Antibody Fv substitutions against the phage regulator Cro

The target was the DNA-binding transcriptional regulator Cro from an uncultured Caudovirales phage: MQMEKSTAIRLAGSQTKLAAILGISQAAIAQWGEDVPMMRIYQLKSLKPKWFKNQEKKSLPPLTMAQ

The starting Fv had these heavy (HC) and light (LC) variable domains: VH: QVQLVQSGAEVKKPGSSVKVSCKASGGTFSRSIIGWVRQAPGQGLEWVGSVIPEYNNANYARKFQGRVTITADKSSNIAYMELTSLRFEDTAVYYCARIMIYYTSSGVPYLSNVFDVWGQGTTVTVSS VL: QSALTQPPSASGSPGQSVTISCTGTYNYNANVNRVSWYQQHAGKVPKLMIFEVSKRPSGVPDRFSGSKSGNTASLTVSGLQAEDEADYYCSSEDEVTAAAVFGGGTKLTVL

Predicted starting complex, target first:
């Protein structure tokens, strides 16, 4: 699974909004290369599942509580 | 609830490899993230890496890159950590642990590197 | 050098409050807004006490509290009891990559 940084920024509306969603600074995002780091992709799948509509929801790293 | 049960203690020679298992009991981990954390005698906790069993996709601490392989068998609910080219300083207790799901103030579920369920630990001793 | 710095030890008498600090180092991207705290009794497995700076999992007494100020997170143990004698680790994630990081640990002694 890959996601381009530019795609994540566009989906969030801005780099500032993406940073707020992830709970990190804009400076941290500025340090990414062209791709979103792998763990950040899985965090986004949890936080914004609709951004990943072309994938089955059951494939997300889901809630571990009460499973 | 879910319990993580690890394989037994290992005594290994320098230069060899060890493979530690971690089995989910009382539930499944097919929708979990499993991390590995080690603790050398008298030392602190150190993250080794994590695996997402759904995708069998892992990431590793830079220190272990090239020597560690973390995998999962979703069908058996077992995760594995293999560490190669063992050194005396790899002597440690190796824990597996589950990543916690929590909810933001807006009610959205969030994943982070927060370990809420821990295995009992596996002692690996590297000795000649 | 760890991305999160803790004092190596702390102490207090029964009934007192003790605060353990956890400071991000300038050479690392530790996210102090996502600090968790683990308690580890001698010979036992770690137990999650605090996550996301100040939240307690179910079953953790409210005398364990967390906070942050600037680049430092703190764990406060109030109404100190003998069973609180343990090692305490802060943990967070690398702000850039989300890789896990641990502080060096603090040995809390109850006098």

Numbering is sequential along each chain, and residues without an HC or LC label belong to the target. In the starting model, HC CDR1 and CDR2 covered Met38, Met39 and Tyr42, while HC CDR3 ran past Gln43, Ser46 and Leu47 to the C-terminal tail. The LC met the stretch from Leu22 to Trp32 and formed a salt bridge between LC Glu93 and Arg40.

All structures and binding effects here were computed, and none was tested experimentally. Each mutant was built on and compared with the best design so far, called the reference.

1. Carrying HC V108T, the Fv was predicted to bind about as well as the reference. HC Val108 had packed against Leu47, which the similarly sized but more polar threonine only grazed. HC Leu111 gained packing against Gln43, possibly offsetting this. The substitution was not kept.

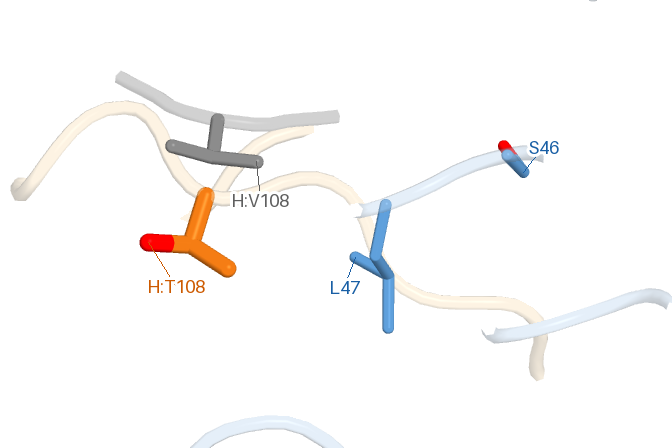
HC V108T near Ser46 and Leu47, with the old side chain in gray, the new one in orange and target residues in blue. Throughout, dashed lines are the polar contacts of just the one model drawn; the description keeps to bonds found in a majority of the models.

2. The HC P109L mutant was predicted to bind better and became the reference. The proline had contacted Leu63 and hydrogen-bonded through its backbone to Ser46. Leucine instead packed against Leu47, taking over from HC Val108. HC Tyr110 gained packing against Tyr42 and Ser46, and HC Glu54 a hydrogen bond to Tyr42, while some tail contacts disappeared. A more flexible, hydrophobic residue may have let the loop settle against this helix.

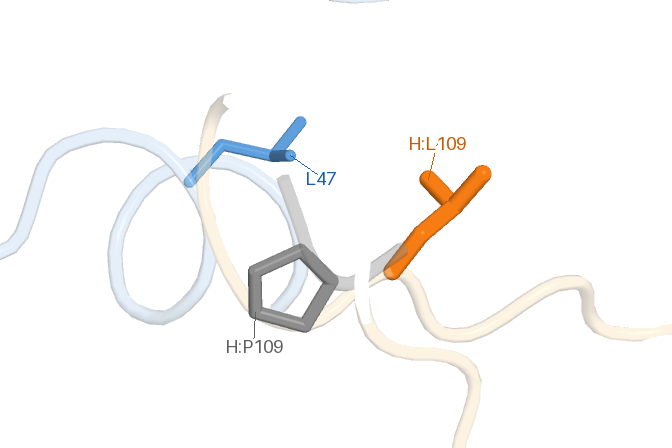
HC P109L beside Leu47, with the old binder overlaid on the new pose.

3. Incorporating HC I52T+Y102L+L109M and LC D94K was expected to reduce affinity sharply, and no reliable complex was modeled. HC Ile52 had packed against Tyr42, HC Leu109 against Leu47, and the LC Asp94 backbone had bonded to Arg40; HC Tyr102 had no consistent contact. Reduced hydrophobic cover on Tyr42 or a lysine near Arg40 could have been responsible, but neither was isolated.

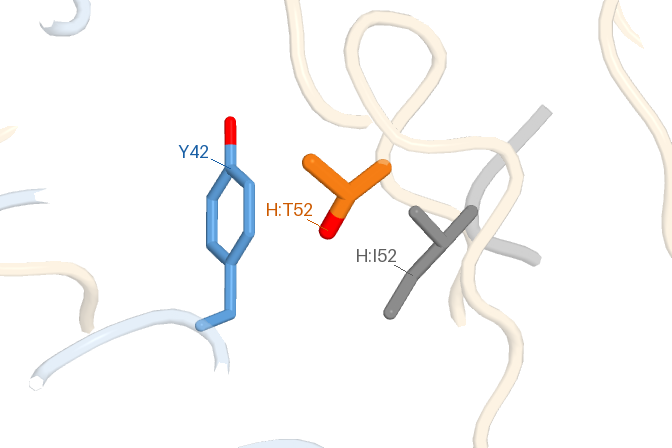
HC I52T beside Tyr42.

4. The affinity of HC Y55L+A58G+T104P with LC E93R was estimated to be far below that of the reference, with no dependable pose. HC Tyr55 had contacted Met1, Tyr42 and Lys45, whereas HC Ala58 and HC Thr104 were peripheral. LC Glu93 had paired with Arg40 and hydrogen-bonded to Gln43. Reversing its charge next to Arg40 was a plausible cause, though the other substitutions may have contributed.

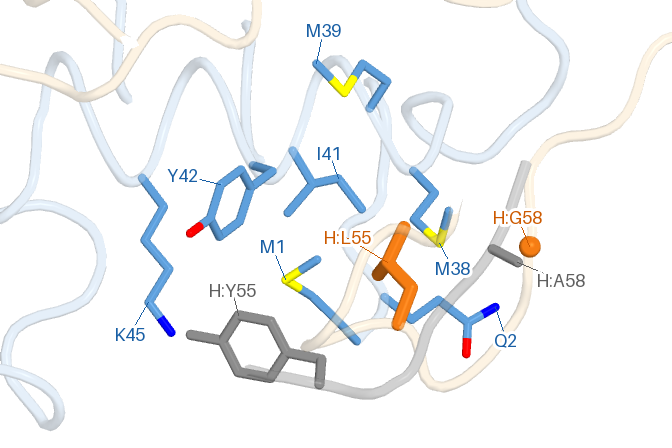
HC Y55L+A58G overlaid on the earlier pose, near Met1, Met38, Tyr42 and Lys45.

5. With HC I101L, predicted binding was essentially unchanged, and the reference stayed. The isoleucine had no consistent contact, and leucine only brushed Leu63. Packing of HC Ile33 on Met39 and the HC Glu54 bond to Tyr42 both disappeared without evident cost.

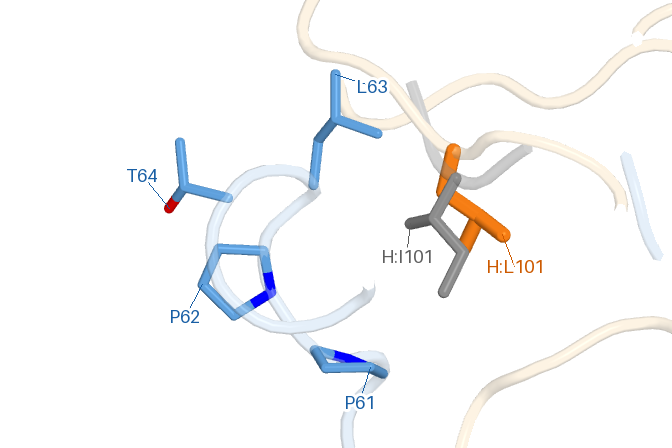
HC I101L near Pro61, Pro62, Leu63 and Thr64.

6. The HC Y55F+I99Y+M100Q+Y110L mutant was modeled as binding about equally well and was not retained. HC Phe55 lacked the hydroxyl that had bonded to Lys45 but packed against Met1, Tyr42 and Lys45. HC Tyr99 newly reached Met39, and HC position 100 stayed out of contact. HC Leu110 packed against Met39, Tyr42 and Gln43, whereas the tyrosine had touched Tyr42 and Ser46 and made a backbone bond to Gln43. This face seemed to accept several hydrophobic arrangements, although gains and losses may have canceled.

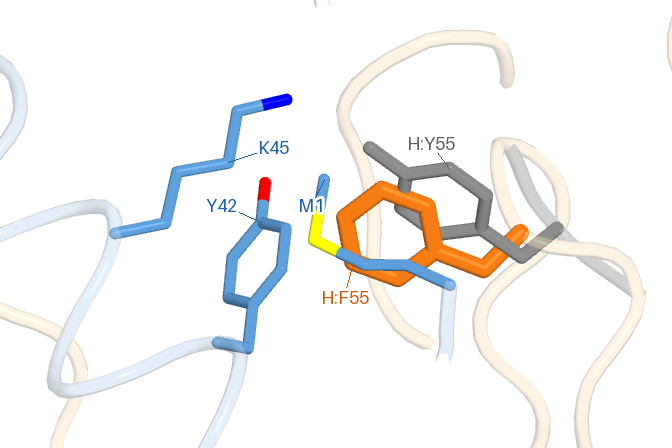
HC Y55F near Met1, Tyr42 and Lys45, with the old binder overlaid on the new pose.

7. Introducing LC S58W was not expected to alter affinity appreciably, so it was dropped. Tryptophan reached Gln67, where serine had made no lasting contact. Packing against the last residue of a probably mobile tail seemed to offer little.

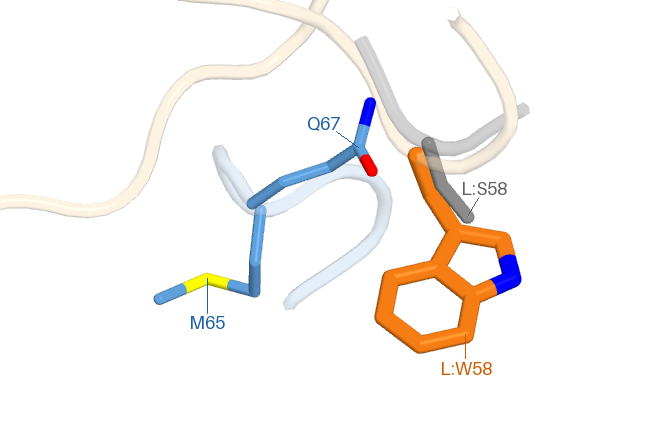
LC S58W near Met65 and Gln67.

8. The estimated affinity of LC E95I was far lower than that of the reference, and the Fv could not be placed reliably. LC Glu95 had packed against Ile24 and Ala28, hydrogen-bonded to both the backbone and side chain of Ser25, and bonded to Arg40 through its own backbone. Isoleucine has no side-chain acceptor, so this single substitution suggested that the carboxylate was an anchor.

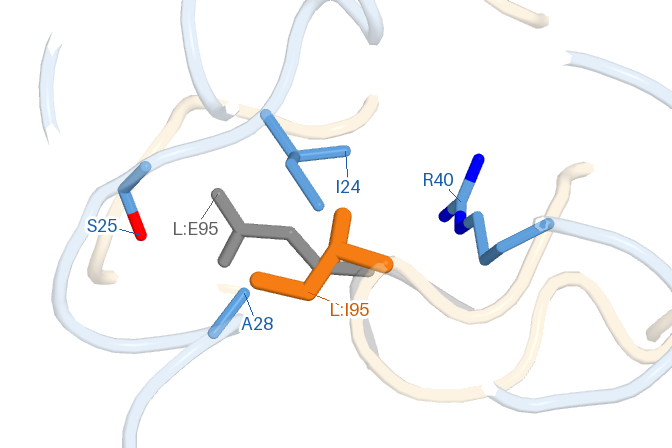
LC E95I among Ile24, Ser25, Ala28 and Arg40.

9. Carrying LC P57L, the Fv was probably no stronger or weaker a binder, according to the model. Neither proline nor leucine made a persistent contact from this CDR2 position, and the reference was unchanged.

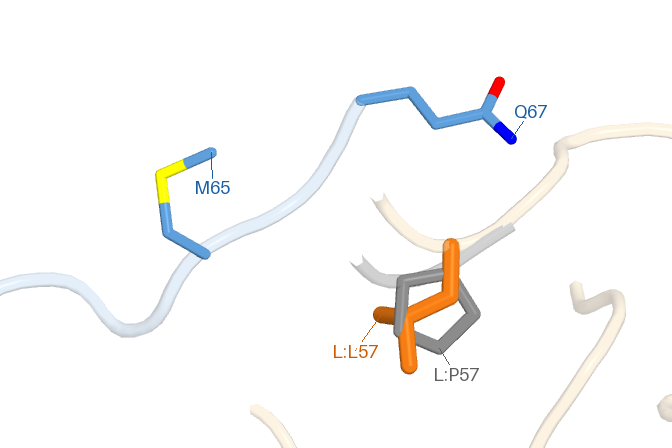
LC P57L with Met65 and Gln67.

10. The mutant combining HC I101F+L109W and LC R34K+E95W was predicted to bind far worse and gave no trustworthy pose. HC Ile101 had been out of contact, HC Leu109 had packed against Leu47, and LC Arg34 had bonded to the Leu22 backbone while lying close to the like-charged Arg40. Losing the LC Glu95 carboxylate at Ser25 might have sufficed, as in mutant 8, so the other substitutions could not be judged.

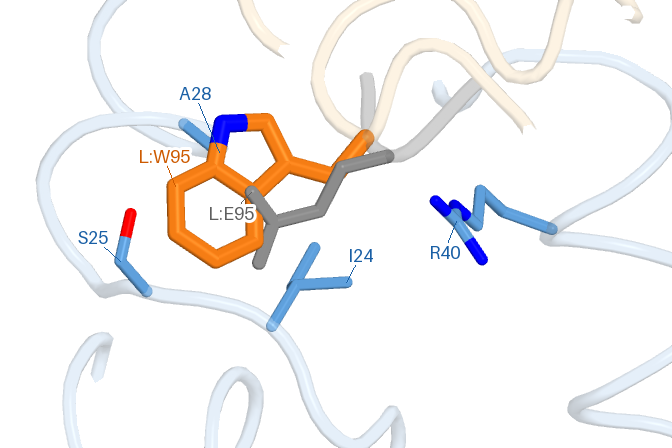
LC E95W among Ile24, Ser25, Ala28 and Arg40.

11. Incorporating LC N29S was expected to leave affinity about the same, and it was not kept. The shorter serine lost the asparagine's hydrogen bond to Gln31. That bond appeared dispensable, perhaps because water could replace it.

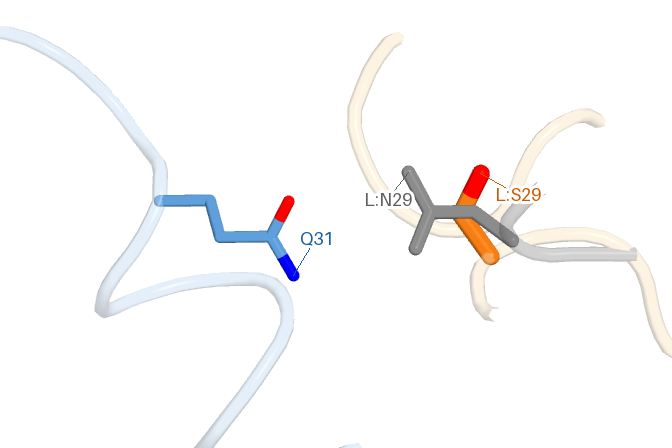
LC N29S beside Gln31.

12. The affinity of HC L111V+N113V with LC P57L+A98T was estimated to be higher, and this mutant became the reference. The pose shifted. HC Leu111 had lacked steady contacts, but valine packed against Met39 and Gln43 and made a backbone bond to Arg40. LC Thr98 kept the alanine's packing on Met39 and Arg40, while HC position 113 and LC position 57 remained out of contact. HC Tyr110 moved from Tyr42 and Ser46 to Ile24, and the HC Leu109 backbone bonded to Gln43. The compact valine may have allowed a closer fit, but credit could not be assigned; LC P57L alone had been neutral.

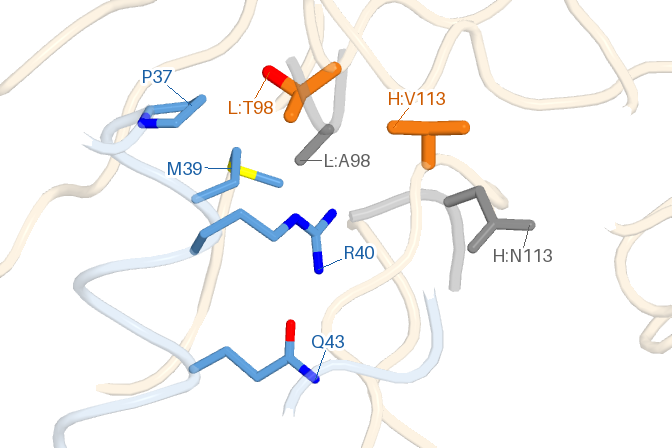
LC A98T and HC N113V near Pro37, Met39, Arg40 and Gln43.

13. With HC I52R+V111S and LC R34Q+V96D, the Fv was predicted to be a much weaker binder, and no credible complex emerged. Three hydrophobic residues became polar or charged: HC Ile52 against Met38, Met39 and Tyr42, HC Val111 against Met39 and Gln43, and LC Val96 against Ala28 and Gln31. LC Arg34 had bonded to the Gly23 backbone. Burying polar groups was probably costly, though the effects were inseparable.

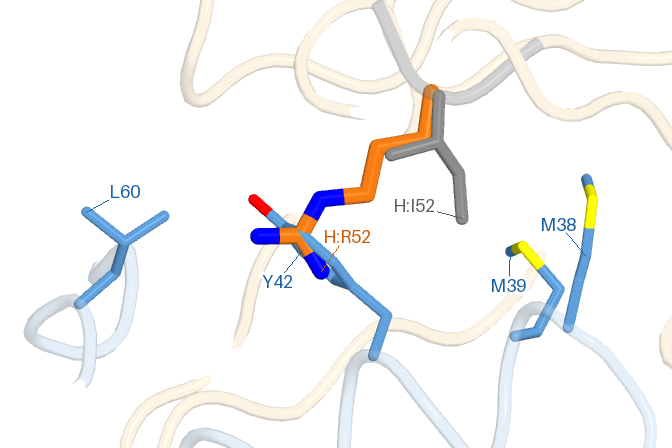
HC I52R overlaid on the earlier pose, near Met38, Met39, Tyr42 and Leu60.

14. The HC I101L mutant, made on the newer reference, was modeled as binding worse and was discarded. Here the isoleucine had packed against Leu63. Leucine contacted Tyr42 and Pro61 instead, and HC Arg31 lost its contact with Pro61. A swap tolerated in mutant 5 apparently mattered once the shifted pose had engaged this side chain.

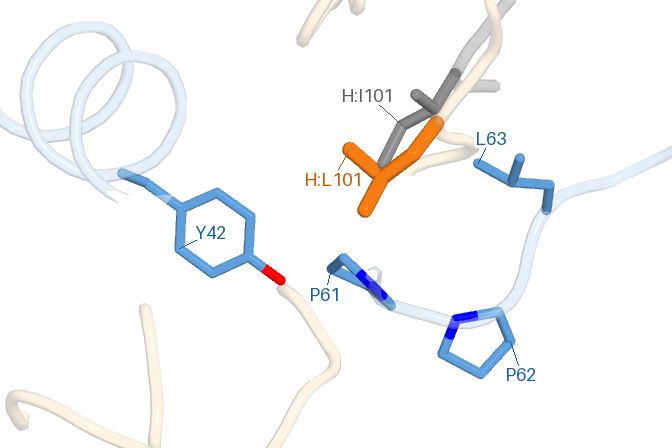
HC I101L near Tyr42, Pro61, Pro62 and Leu63.

15. Introducing HC P53A was expected to raise affinity, and it was carried forward. Neither residue made a steady target contact. HC Glu54 regained its hydrogen bond to Tyr42, while HC Tyr55 lost its bond to Lys45 and HC Ile99 its packing on Met39. These exchanges did not clearly explain the gain; removing the proline may have relaxed CDR2.

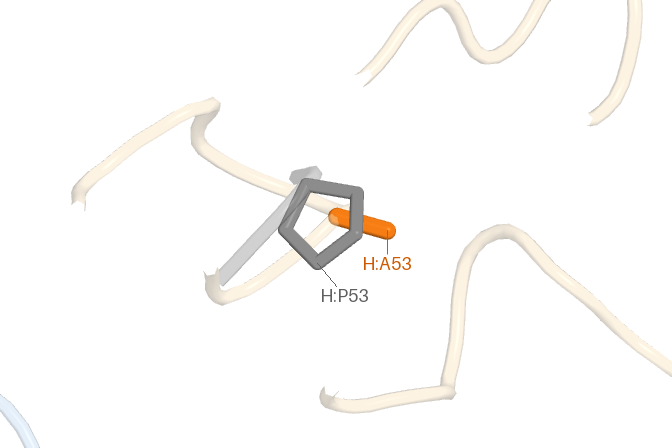
HC P53A, with no target residue close enough to be drawn.

16. The affinity of HC E54Y+I99L+Y110R with LC V96I was estimated to be far lower. HC Tyr54 lost the glutamate's bond and packing with Tyr42, only skimming Glu56 and Lys58. HC Arg110 gave up the tyrosine's packing on Ile24 and Arg40 for glancing contacts with Leu22, Gly23 and Gln43. HC Leu99 still grazed Met39, and LC Ile96 still met Ala28 and Gln31. The first two losses were the likelier causes, though neither was tested alone.

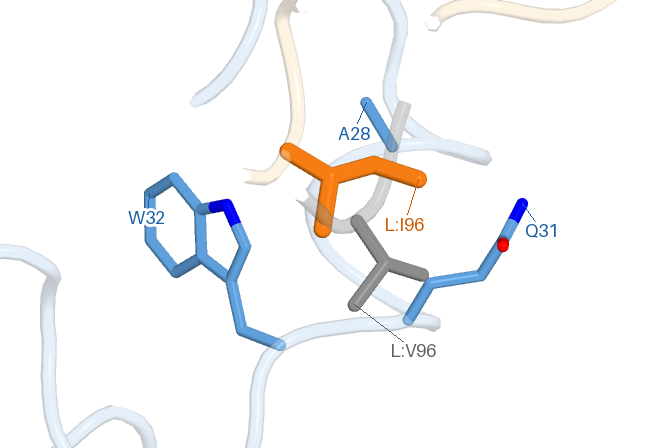
LC V96I near Ala28, Gln31 and Trp32.

17. Carrying HC I33R, the Fv was predicted to bind far more weakly. Isoleucine had packed against Met39 and Tyr42. Arginine kept Tyr42 and hydrogen-bonded to it but left Met39, and the bonds from HC Glu54 to Tyr42 and LC Glu95 to Trp32 disappeared. A long, charged side chain probably suited this hydrophobic patch poorly.

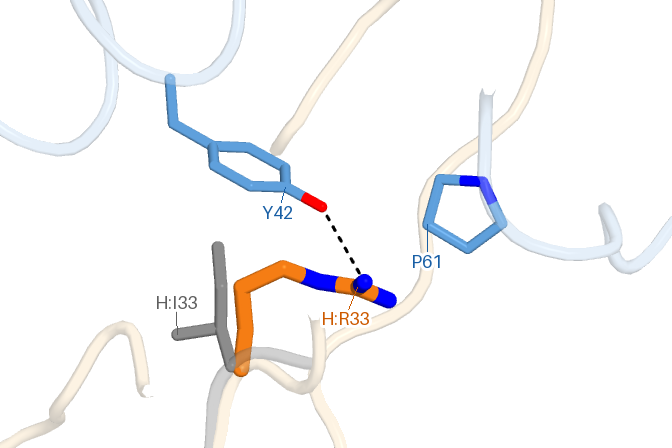
HC I33R near Tyr42 and Pro61, with the old binder overlaid on the new pose.

18. The mutant with HC V108R+V113I and LC T98M+A100P was predicted to bind worse, in a shifted pose. HC Arg108 lost the valine's contact with Gly23, and LC Met98 kept Met39 and Arg40 but lost Pro37. HC Ile113 newly grazed Met39, and LC position 100 stayed out of contact. HC Leu109 lost its bond to Gln43 and HC Tyr110 its packing on Ile24, suggesting that the added bulk collectively unseated HC CDR3.

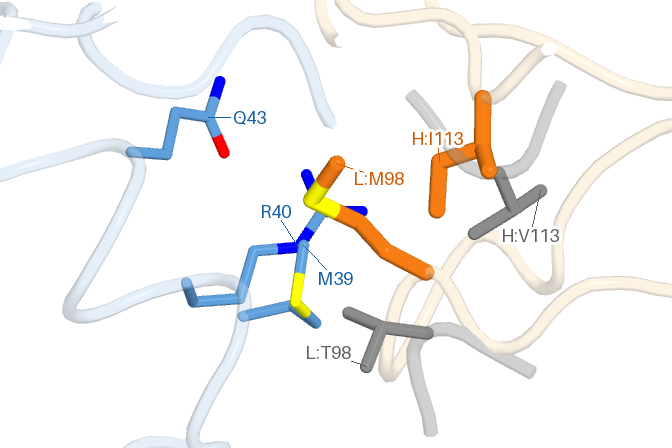
LC T98M and HC V113I near Met39, Arg40 and Gln43, with the old binder overlaid on the new pose.

The best design was mutant 15, carrying HC P53A+P109L+L111V+N113V and LC P57L+A98T. It was predicted to bind far better than the starting Fv, with a confidently modeled interface, and had this sequence: VH: QVQLVQSGAEVKKPGSSVKVSCKASGGTFSRSIIGWVRQAPGQGLEWVGSVIAEYNNANYARKFQGRVTITADKSSNIAYMELTSLRFEDTAVYYCARIMIYYTSSGVLYVSVVFDVWGQGTTVTVSS VL: QSALTQPPSASGSPGQSVTISCTGTYNYNANVNRVSWYQQHAGKVPKLMIFEVSKRLSGVPDRFSGSKSGNTASLTVSGLQAEDEADYYCSSEDEVTTAAVFGGGTKLTVL

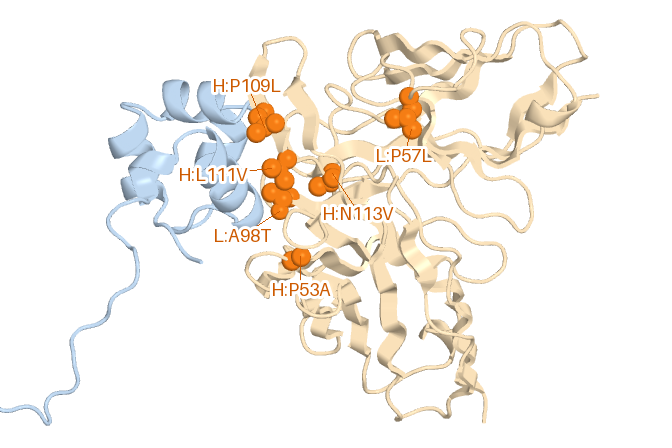
The final complex, with the target in pale blue, the Fv in pale orange and side chains differing from the start as orange spheres.

Overall, the predictions favored hydrophobic cover over Met38, Met39 and Tyr42, supplied by HC Ile33, HC Ile52 and an aromatic ring at HC position 55. They also favored two acidic anchors: LC Glu95 at Ser25 and, on less direct evidence, LC Glu93 at Arg40. Between these regions, the preferred HC CDR3 had Leu109 and Val111 making backbone bonds to Gln43 and Arg40, with HC Tyr110 against Ile24. Compact LC Val96 and LC Thr98 covered Ala28 and Pro37, respectively. Replacing the prolines at HC positions 53 and 109 each improved predicted binding, whereas extra contact with the tip of the tail did not. The models argued against replacing LC Glu95 with a hydrophobic residue, putting charge into the Met39 and Tyr42 patch and, more tentatively, adding positive charge near Arg40.